Target, an endonuclease/exonuclease/phosphatase family protein from Actinomycetes: MLLVSANVNGIRAAVRRGGLAWLEAAAPDVVTLQEVRASDAELRAALAGSAFEGWHVAHVASTTKGRAGVAVLSRTAPLAVRESLRGPAGEEFAGAGRWVEADVVVGQSVVTVASAYVHTGEAGTPRQDEKMRFLSAMTQRLREWTDDGRCSRRRLTGSSR

Starting binder, a nanobody of 123 residues: QVQLVETGGGLVQAGGSLRLSCAASGSIFRIDKMGWFRQAPGKEREFVATIDWDDGSTYYADSVKGRFTISRDNGKNMVYLQMHSLKPEDTAIYYCAAVQRTSGFPFIRRIYWGQGTQVTVSS

Computed backbone of the complex, before any changes:
Amino acid sequence: MLLVSANVNGIRAAVRRGGLAWLEAAAPDVVTLQEVRASDAELRAALAGSAFEGWHVAHVASTTKGRAGVAVLSRTAPLAVRESLRGPAGEEFAGAGRWVEADVVVGQSVVTVASAYVHTGEAGTPRQDEKMRFLSAMTQRLREWTDDGRCSRRRLTGSSR
Amino acid sequence: QVQLVETGGGLVQAGGSLRLSCAASGSIFRIDKMGWFRQAPGKEREFVATIDWDDGSTYYADSVKGRFTISRDNGKNMVYLQMHSLKPEDTAIYYCAAVQRTSGFPFIRRIYWGQGTQVTVSS
């Protein structure tokens, strides 16, 4: 399986510069995009005529036009798409265009893939605090993915040891 | 090995309803999610719906949203697909699928397929 991540800094601008050619040449199984800066329709139009035409697109745009936006592209439809982080972080960062996850079938496997965009912060400012809250929420989400019962196994199996 | 057996397929008139069932057996330890796919003649297998085994959250293909409902019975290791407002385009072999967690790489899981059940929607 080949997964390629690309920060496109505006998908329409990237296409005009020929920026999809290297991505097409890599022949990936899954692509993650950051800084899409486009609506669903604009993203779909930008991919038209490329090797990614007809691919499934799991896209979260920012509610602020021209900002952020993340996507997961896959040849086959994902089994699930989650457009936000869970719990309070999902509420805080709703509409930010910074997180999307997809469960993608590749061969005989299902792979969880995320596209994430972490904004710039500056020490001692509210923007840095927001960045740190986003990073903390990302870390918690990744722990949930990797929590194959390490802590739960110890609790669940502690009496059987 | 996870074994999956679909039932409930058949012939139905357009606008009609049908309910598919899938029973999971064998090594059903650590089921992550179950779902349905379909394959029409001459087409690739396509996703229909999934349900997360733990929290019951659902995800649907756009072509079936509002018409199909996936549900589960964890106690019986069953998943169901309730289909309403059926169209001739829904004619396909419907496959049950199960996703099983592995202990090594939690991001990568094994998918298992049933034998399929035929759904035919006449105009």
């Amino acid at each position: 399986m080949l997964l390629v991540s690309a920060n496109v800094n505006g998908i329409r601008a990237a296409v005009r510069r020929g920026g999809l050619a290297w991505l097409e040449a890599a022949a990936p199984d899954v692509v993650t995009l950051q800084e899409v800066r486009a609506s669903d329709a604009e993203l779909r139009a930008a991919l038209a005529g490329s090797a990614f035409e007809g691919w499934h697109v799991a896209h979260v745009a920012s509610t602020t036009k021209g900002r952020a936006g993340v996507a997961v592209l896959s040849r086959t439809a994902p089994l699930a798409v989650r457009e936000s982080l869970r719990g309070p972080a999902g509420e805080e960062f709703a509409g930010a265009g910074r997180w999307v996850e997809a469960d993608v079938v590749v061969g005989q496997s299902v792979v969880t893939v995320a596209s994430a965009y972490v904004h710039t912060g500056e020490a001692g400012t509210p923007r840095q605090d927001e960045k740190m809250r986003f990073l903390s929420a990302m870390t918690q989400r990744l722990r949930e993915w990797t929590d194959d019962g390490r802590c739960s196994r110890r609790r669940l199996t502690g009496s059987s040891r | 090995q996870v074994q999956l057996v679909e039932t409930g397929g058949g012939l139905v008139q357009a606008g009609g309803s049908l309910r598919l069932s899938c029973a999971a057996s064998g090594s059903i330890f650590r089921i992550d999610k179950m779902g349905w796919f379909r394959q029409a003649p001459g087409k690739e297998r396509e996703f229909v719906a999934t349900i997360d085994w733990d929290d019951g959250s659902t995800y649907y293909a756009d072509s079936v949203k509002g018409r199909f409902t996936i549900s589960r019975d964890n106690g019986k290791n069953m998943v169901y697909l309730q289909m309403h407002s059926l169209k001739p385009e829904d004619t396909a072999i419907y496959y049950c699928a199960a996703v099983q967690r592995t202990s090594g790489f939690p991001f990568i899981r094994r998918i298992y397929w049933g034998q399929g059940t035929q759904v035919t929607v006449s105009s």

The site centered on two stretches of the target, A77 to R82 and D103 to T112, both mostly strand, with a helix ending at T146 nearby. Binder K33 in CDR1, F37 and F47 in the framework, and T50 and Y59 in CDR2 surrounded target L79, while CDR3 ran along the second stretch. Numbering is sequential along each chain and follows no antibody scheme.

All structures were modeled, and every statement about binding is a prediction drawn from them, not a measurement. Each variant was built on, and compared with, the best design so far, called the template.

For the R110N+I111A variant, the predicted affinity declined sharply. In the template's CDR3, R110 only grazed target Q108, whereas I111 rested against it and shared a backbone hydrogen bond with it. Alanine can keep such a bond but offers little packing surface, a possible source of the loss. The variant could not be placed reliably on the target.

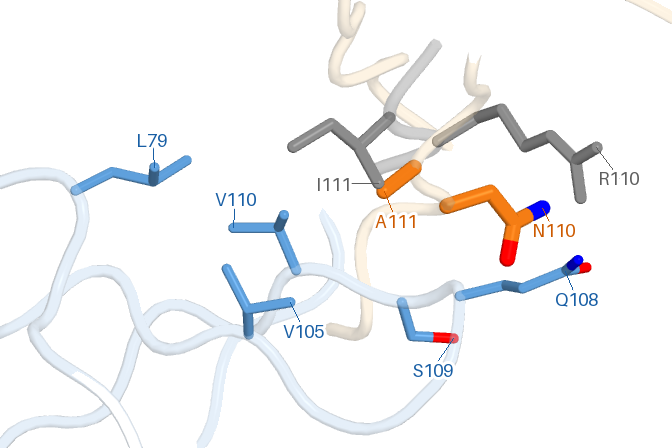
R110N+I111A, with old side chains in gray, new ones in orange, and target L79, V105, Q108, S109 and V110 in blue. Only one of the repeated predictions is pictured each time, with dashes for its possible hydrogen bonds; some don't hold up in repeat predictions, and the text doesn't count them.

With Y59L+P106N, the binder was predicted to hold the target less avidly. Y59 had spread across target P78, L79, A80 and V81, while P106 in CDR3 had no lasting contact. No dependable pose emerged, so the cost could have come from the smaller side chain at 59, a more flexible loop without proline, or both.

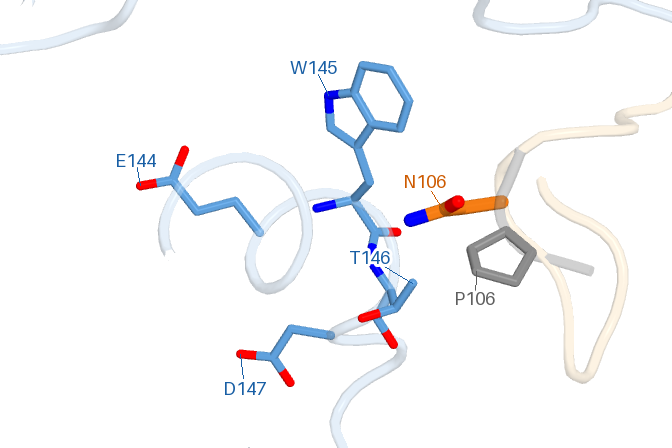
P106N, with the variant laid onto the template's pose, beside target E144, W145, T146 and D147.

Modeling estimated that R30S+R109P greatly diminished binding. R30 in CDR1 merely brushed target D148, but R109 in CDR3 formed a salt bridge with target D103, hydrogen-bonded to T112, and met V110 through both packing and a backbone hydrogen bond. Proline has neither the charge nor a backbone NH, which may explain why no convincing complex was found.

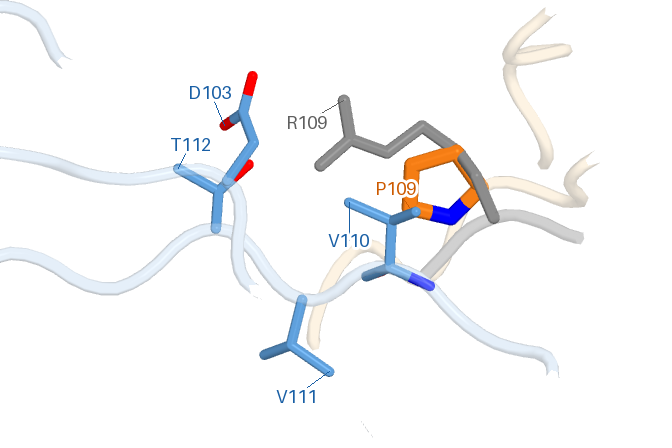
R109P with target D103, V110, V111 and T112.

T50S+T102A made the binder, by prediction, neither tighter nor looser than the template, and was not kept. Serine preserved the hydrogen bond from position 50 to the backbone of target L79 but lost threonine's packing against that residue, and binder F47 lost contact with target A77. Those packing contacts thus seemed dispensable here. CDR3 position 102 had no stable partner before or after.

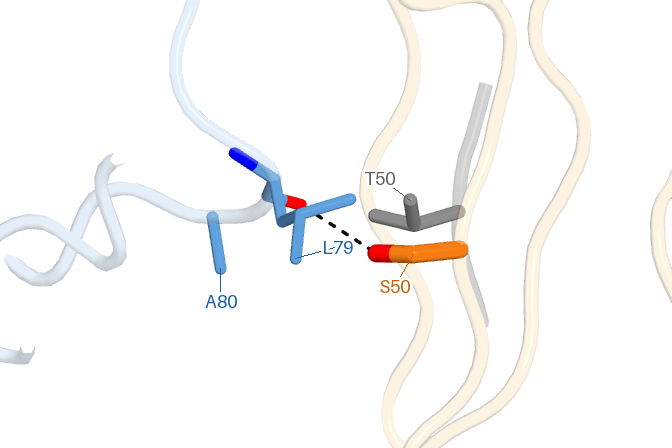
T50S with target L79 and A80.

In the case of P106V+R109Y, computed binding suffered badly, and the pose became uncertain. P106 had no steady contact to lose. Tyrosine at 109 could still offer a hydrogen bond, but it could not replace arginine's charge opposite target D103, which made it the more obvious suspect.

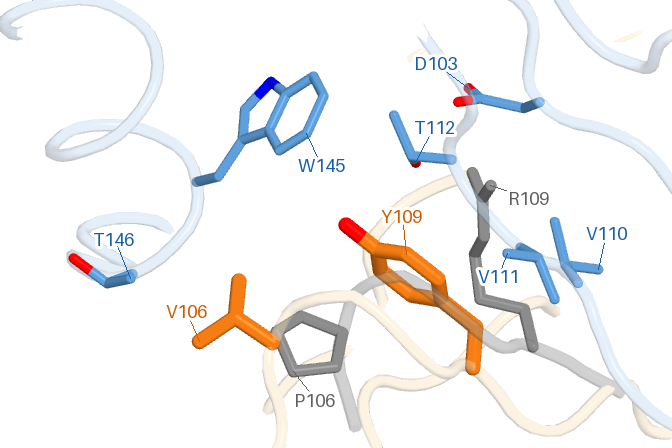
P106V+R109Y with target D103, V110, V111, T112, W145 and T146.

The predicted effect of T50I+R110L on binding was strongly detrimental. Isoleucine removed the hydroxyl through which both threonine and serine could bond to the backbone of target L79, and leucine removed a charge near target Q108. A backbone polar group left unsatisfied would be a plausible penalty, although there was no trustworthy pose in which to check this.

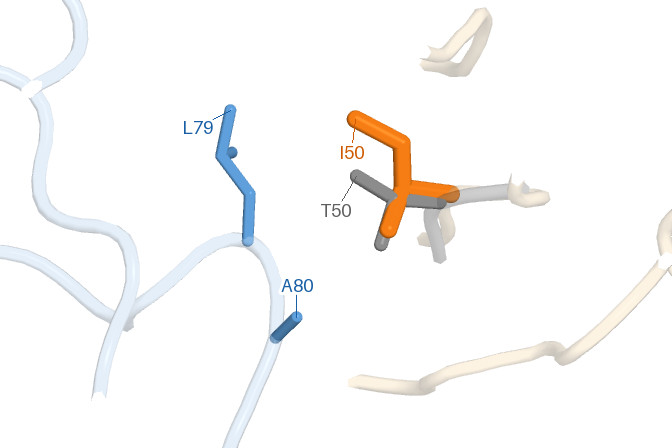
T50I with target L79 and A80.

For the R109F+I111H variant, the modeled affinity fell steeply, and no reliable pose remained. Phenylalanine could reproduce neither the salt bridge to target D103 nor arginine's side-chain hydrogen bonding. Histidine put a polar ring where an aliphatic group had lain against target Q108. Either could have loosened the pairing of CDR3 with the target backbone.

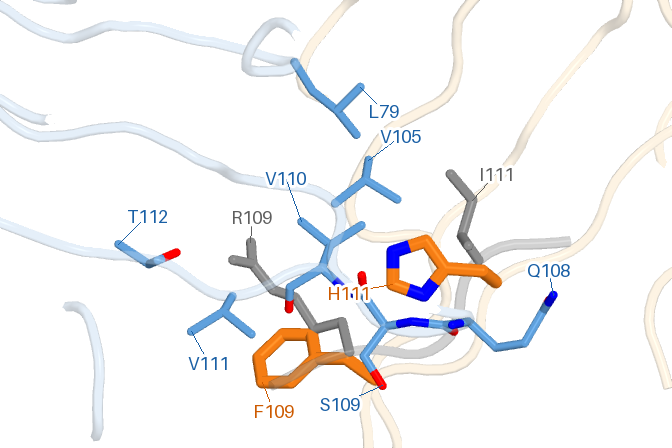
R109F+I111H, laid onto the template's pose, with target L79, V105, Q108, S109, V110, V111 and T112.

With Y59V+F107W, the binder was expected to bind much as before. Valine gave up the tyrosine's contacts with target P78 to V81. In a shifted pose, CDR3 position 107 traded packing on target T146 for packing on W145 and a backbone hydrogen bond with T112, while binder R110 and I111 settled against target Q108 and S109, respectively. Gains in CDR3 may have offset the loss in CDR2. The template was unchanged.

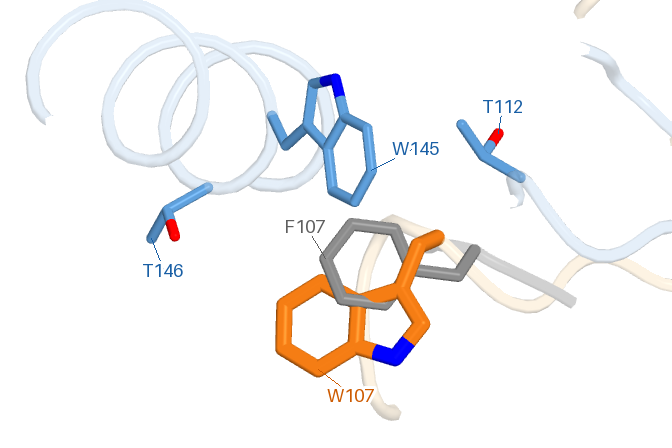
F107W with target T112, W145 and T146.

The calculation indicated that F107V+R109I severely weakened binding. Valine shortened the side chain that had reached target T146, and isoleucine left target D103 without its arginine partner. Both residues suit strands, but that preference apparently could not make up for lost reach and charge. The binder's position could not be established.

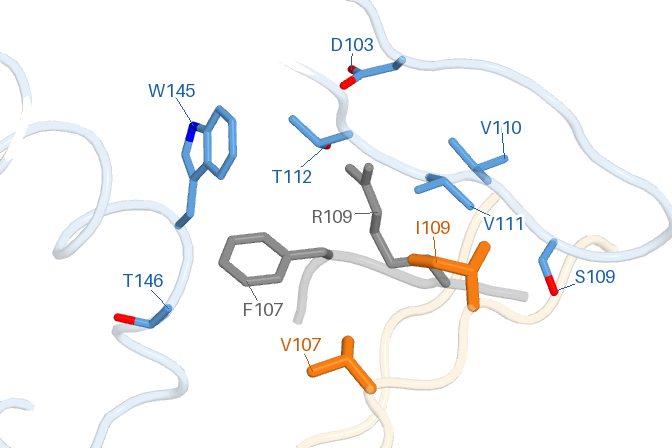
F107V+R109I, laid onto the template's pose, with target D103, S109, V110, V111, T112, W145 and T146.

K33L+I111L gave a tighter predicted binder, which became the template. K33 had touched target L79 and formed a salt bridge with D103, but it also sat near the like charge of target R82. In the shifted pose, the neutral L33 lay against target A80. L111 kept the backbone bond to target Q108 and now packed against V105 and V110, while binder R109 ceased to pack on the latter. Relief of repulsion and a better hydrophobic fit were both plausible causes, and the pair did not distinguish them.

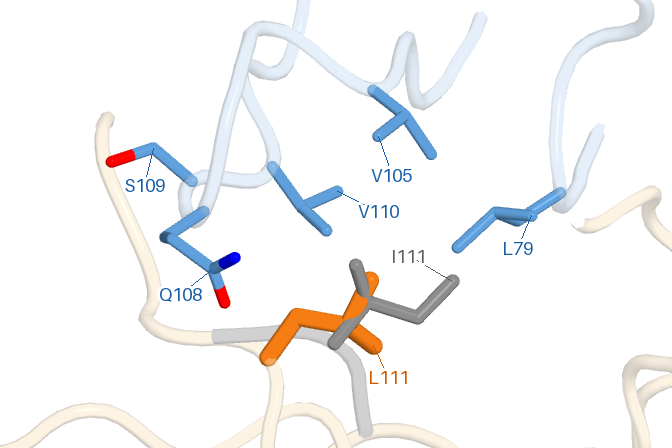
I111L with target L79, V105, Q108, S109 and V110.

As for T50L+F107D, modeled binding suffered heavily, with no credible pose. In the new template, F107 leaned on target W145 and shared a backbone hydrogen bond with T112. Aspartate exchanged that aromatic surface for a negative charge near an already acidic part of the target. Leucine at 50, like isoleucine earlier, lacked a hydroxyl for the backbone of target L79. Both changes may have contributed.

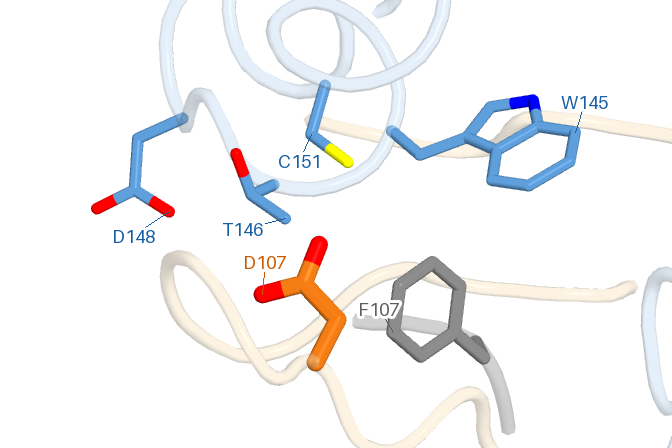
F107D, with the variant laid onto the template's pose, beside target W145, T146, D148 and C151.

The computed effect of Y59T+I108L was highly unfavorable. Y59 had covered target L79, A80 and V81, whereas I108 in CDR3 only skimmed target S109, V110 and V111. Loss of the broad aromatic ring seemed the likelier cause, with no tryptophan at 107 to compensate as it may have done for Y59V. The variant's pose was too uncertain to confirm this.

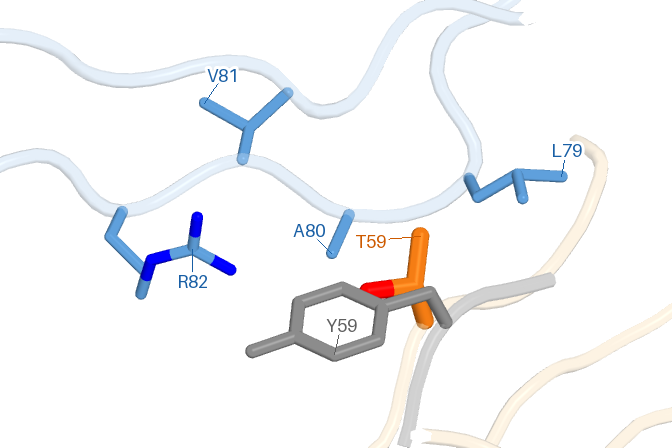
Y59T with target L79, A80, V81 and R82.

For the P106L+L111Y variant, the predicted affinity dropped far below the template's. P106 had by now come to rest on target T146, and L111 fitted against target V105 and V110. Tyrosine may have been too bulky or polar for those valines, and leucine may have disturbed the loop beside the helix, but no well-defined complex was available to decide.

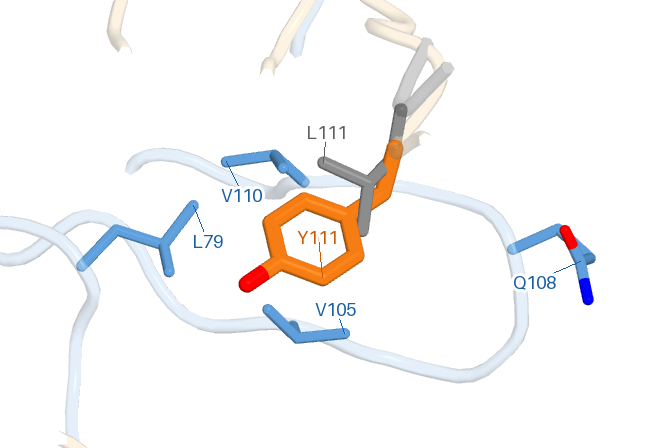
L111Y with target L79, V105, Q108 and V110.

With G104R+P106S, the binder was predicted to bind more avidly, and both mutations were carried forward. The pose shifted, and S106 replaced proline's packing on target T146 with hydrogen bonds to the backbone of E144 and W145, including a backbone-to-backbone bond with W145. Binder F105 took over the contact with T146. R104 lightly touched target W145 to D148, where glycine had made no steady contact. Serine's hydroxyl and NH, both absent from proline, seemed well suited to the carbonyls at a helix end, though arginine's attraction to the nearby aspartates may also have helped.

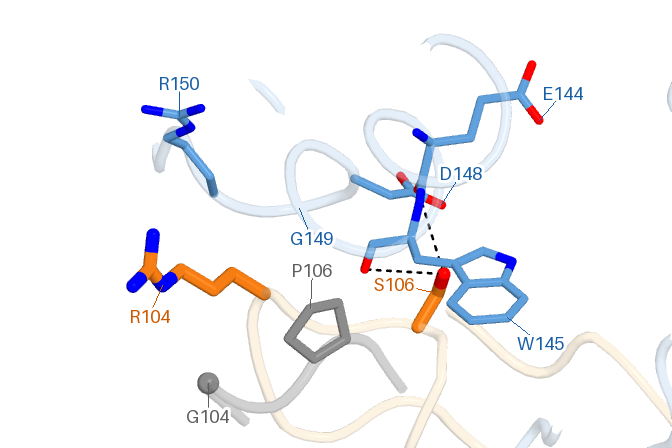
G104R+P106S, with the old binder laid onto the new pose, beside target E144, W145, D148, G149 and R150.

Modeling estimated that F29S+F107G diminished binding. F29 in CDR1 had packed against target L156, and F107 had engaged target W145 and T112, but neither replacement held a contact. As the pose moved, binder F105 left target T146 and binder S106 lost its bonds to W145. New salt bridges from binder D32 and D52 to target R150 evidently did not compensate. The ring at 107 may therefore have helped to position its neighbors.

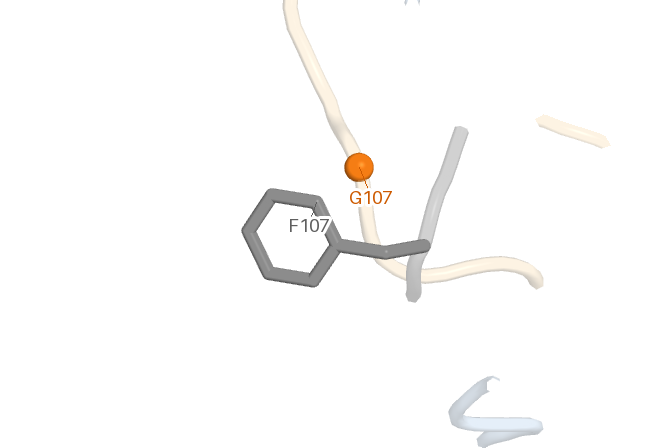
F107G, with the old binder laid onto the new pose and no target residue near enough to draw.

R30G+R110K made the binder tighter by prediction, and this variant became the template. Glycine removed a glancing contact with target G149, and lysine only brushed target Q108, to which R110 had been hydrogen-bonded in the preceding template. Binder L33 gained packing on target L79, but the contacts at the mutated positions did not explain the improvement.

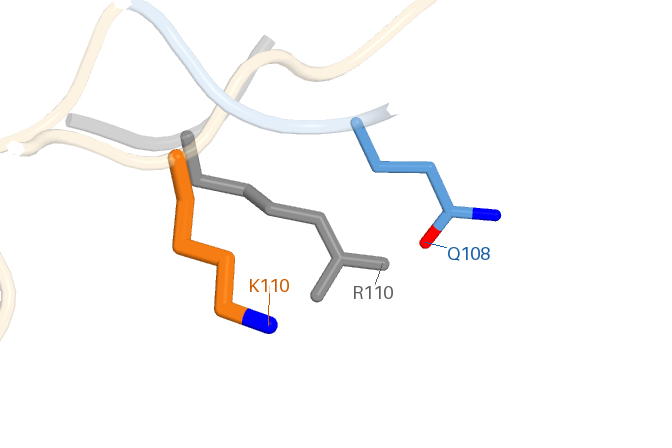
R110K with target Q108.

In the case of S57T+I108L, predicted binding was essentially unaffected, and the template was retained. CDR2 position 57 had no stable contact with either side chain. I108 had packed against target V111, whereas leucine only grazed target S109 to V111. This tolerance supported the inference that Y59T caused the earlier loss with Y59T+I108L, although the templates differed.

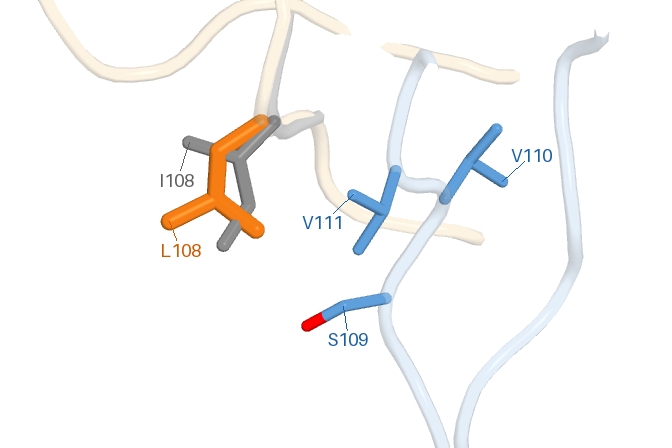
I108L with target S109, V110 and V111.

The best design overall carried R30G+K33L+G104R+P106S+R110K+I111L. It was predicted to bind far better than the starting nanobody, with moderate confidence in the modeled interface.

Final binder: QVQLVETGGGLVQAGGSLRLSCAASGSIFGIDLMGWFRQAPGKEREFVATIDWDDGSTYYADSVKGRFTISRDNGKNMVYLQMHSLKPEDTAIYYCAAVQRTSRFSFIRKLYWGQGTQVTVSS

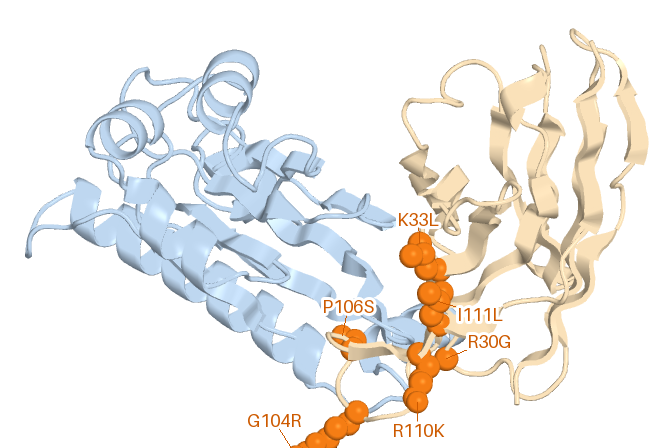
The final complex, with the target in pale blue, the binder in pale orange, and side chains that differ from the start as orange spheres.

Taken together, the predictions favored a binder that enclosed target L79 in hydrophobic side chains and paired its CDR3 backbone with the target's. Around L79, this meant leucine at binder position 33, aromatic rings at 37, 47 and 59, and a small hydroxyl residue, threonine or serine, at 50. In CDR3, positions 107, 109 and 111 bonded to the backbone of target T112, V110 and Q108. Their favored side chains were an aromatic at 107 against target W145, arginine at 109 opposite target D103, and leucine at 111 against target V105 and V110. Serine at 106, introduced with arginine at 104, added hydrogen bonds at the end of the helix.

The predictions disfavored variants that replaced binder R109, put a larger aliphatic residue at 50, made 107 small or acidic, or placed alanine or a polar ring at 111. Loss of Y59 was tolerated only alongside F107W. Because the mutations came in pairs, each of these preferences remained an inference about the individual position.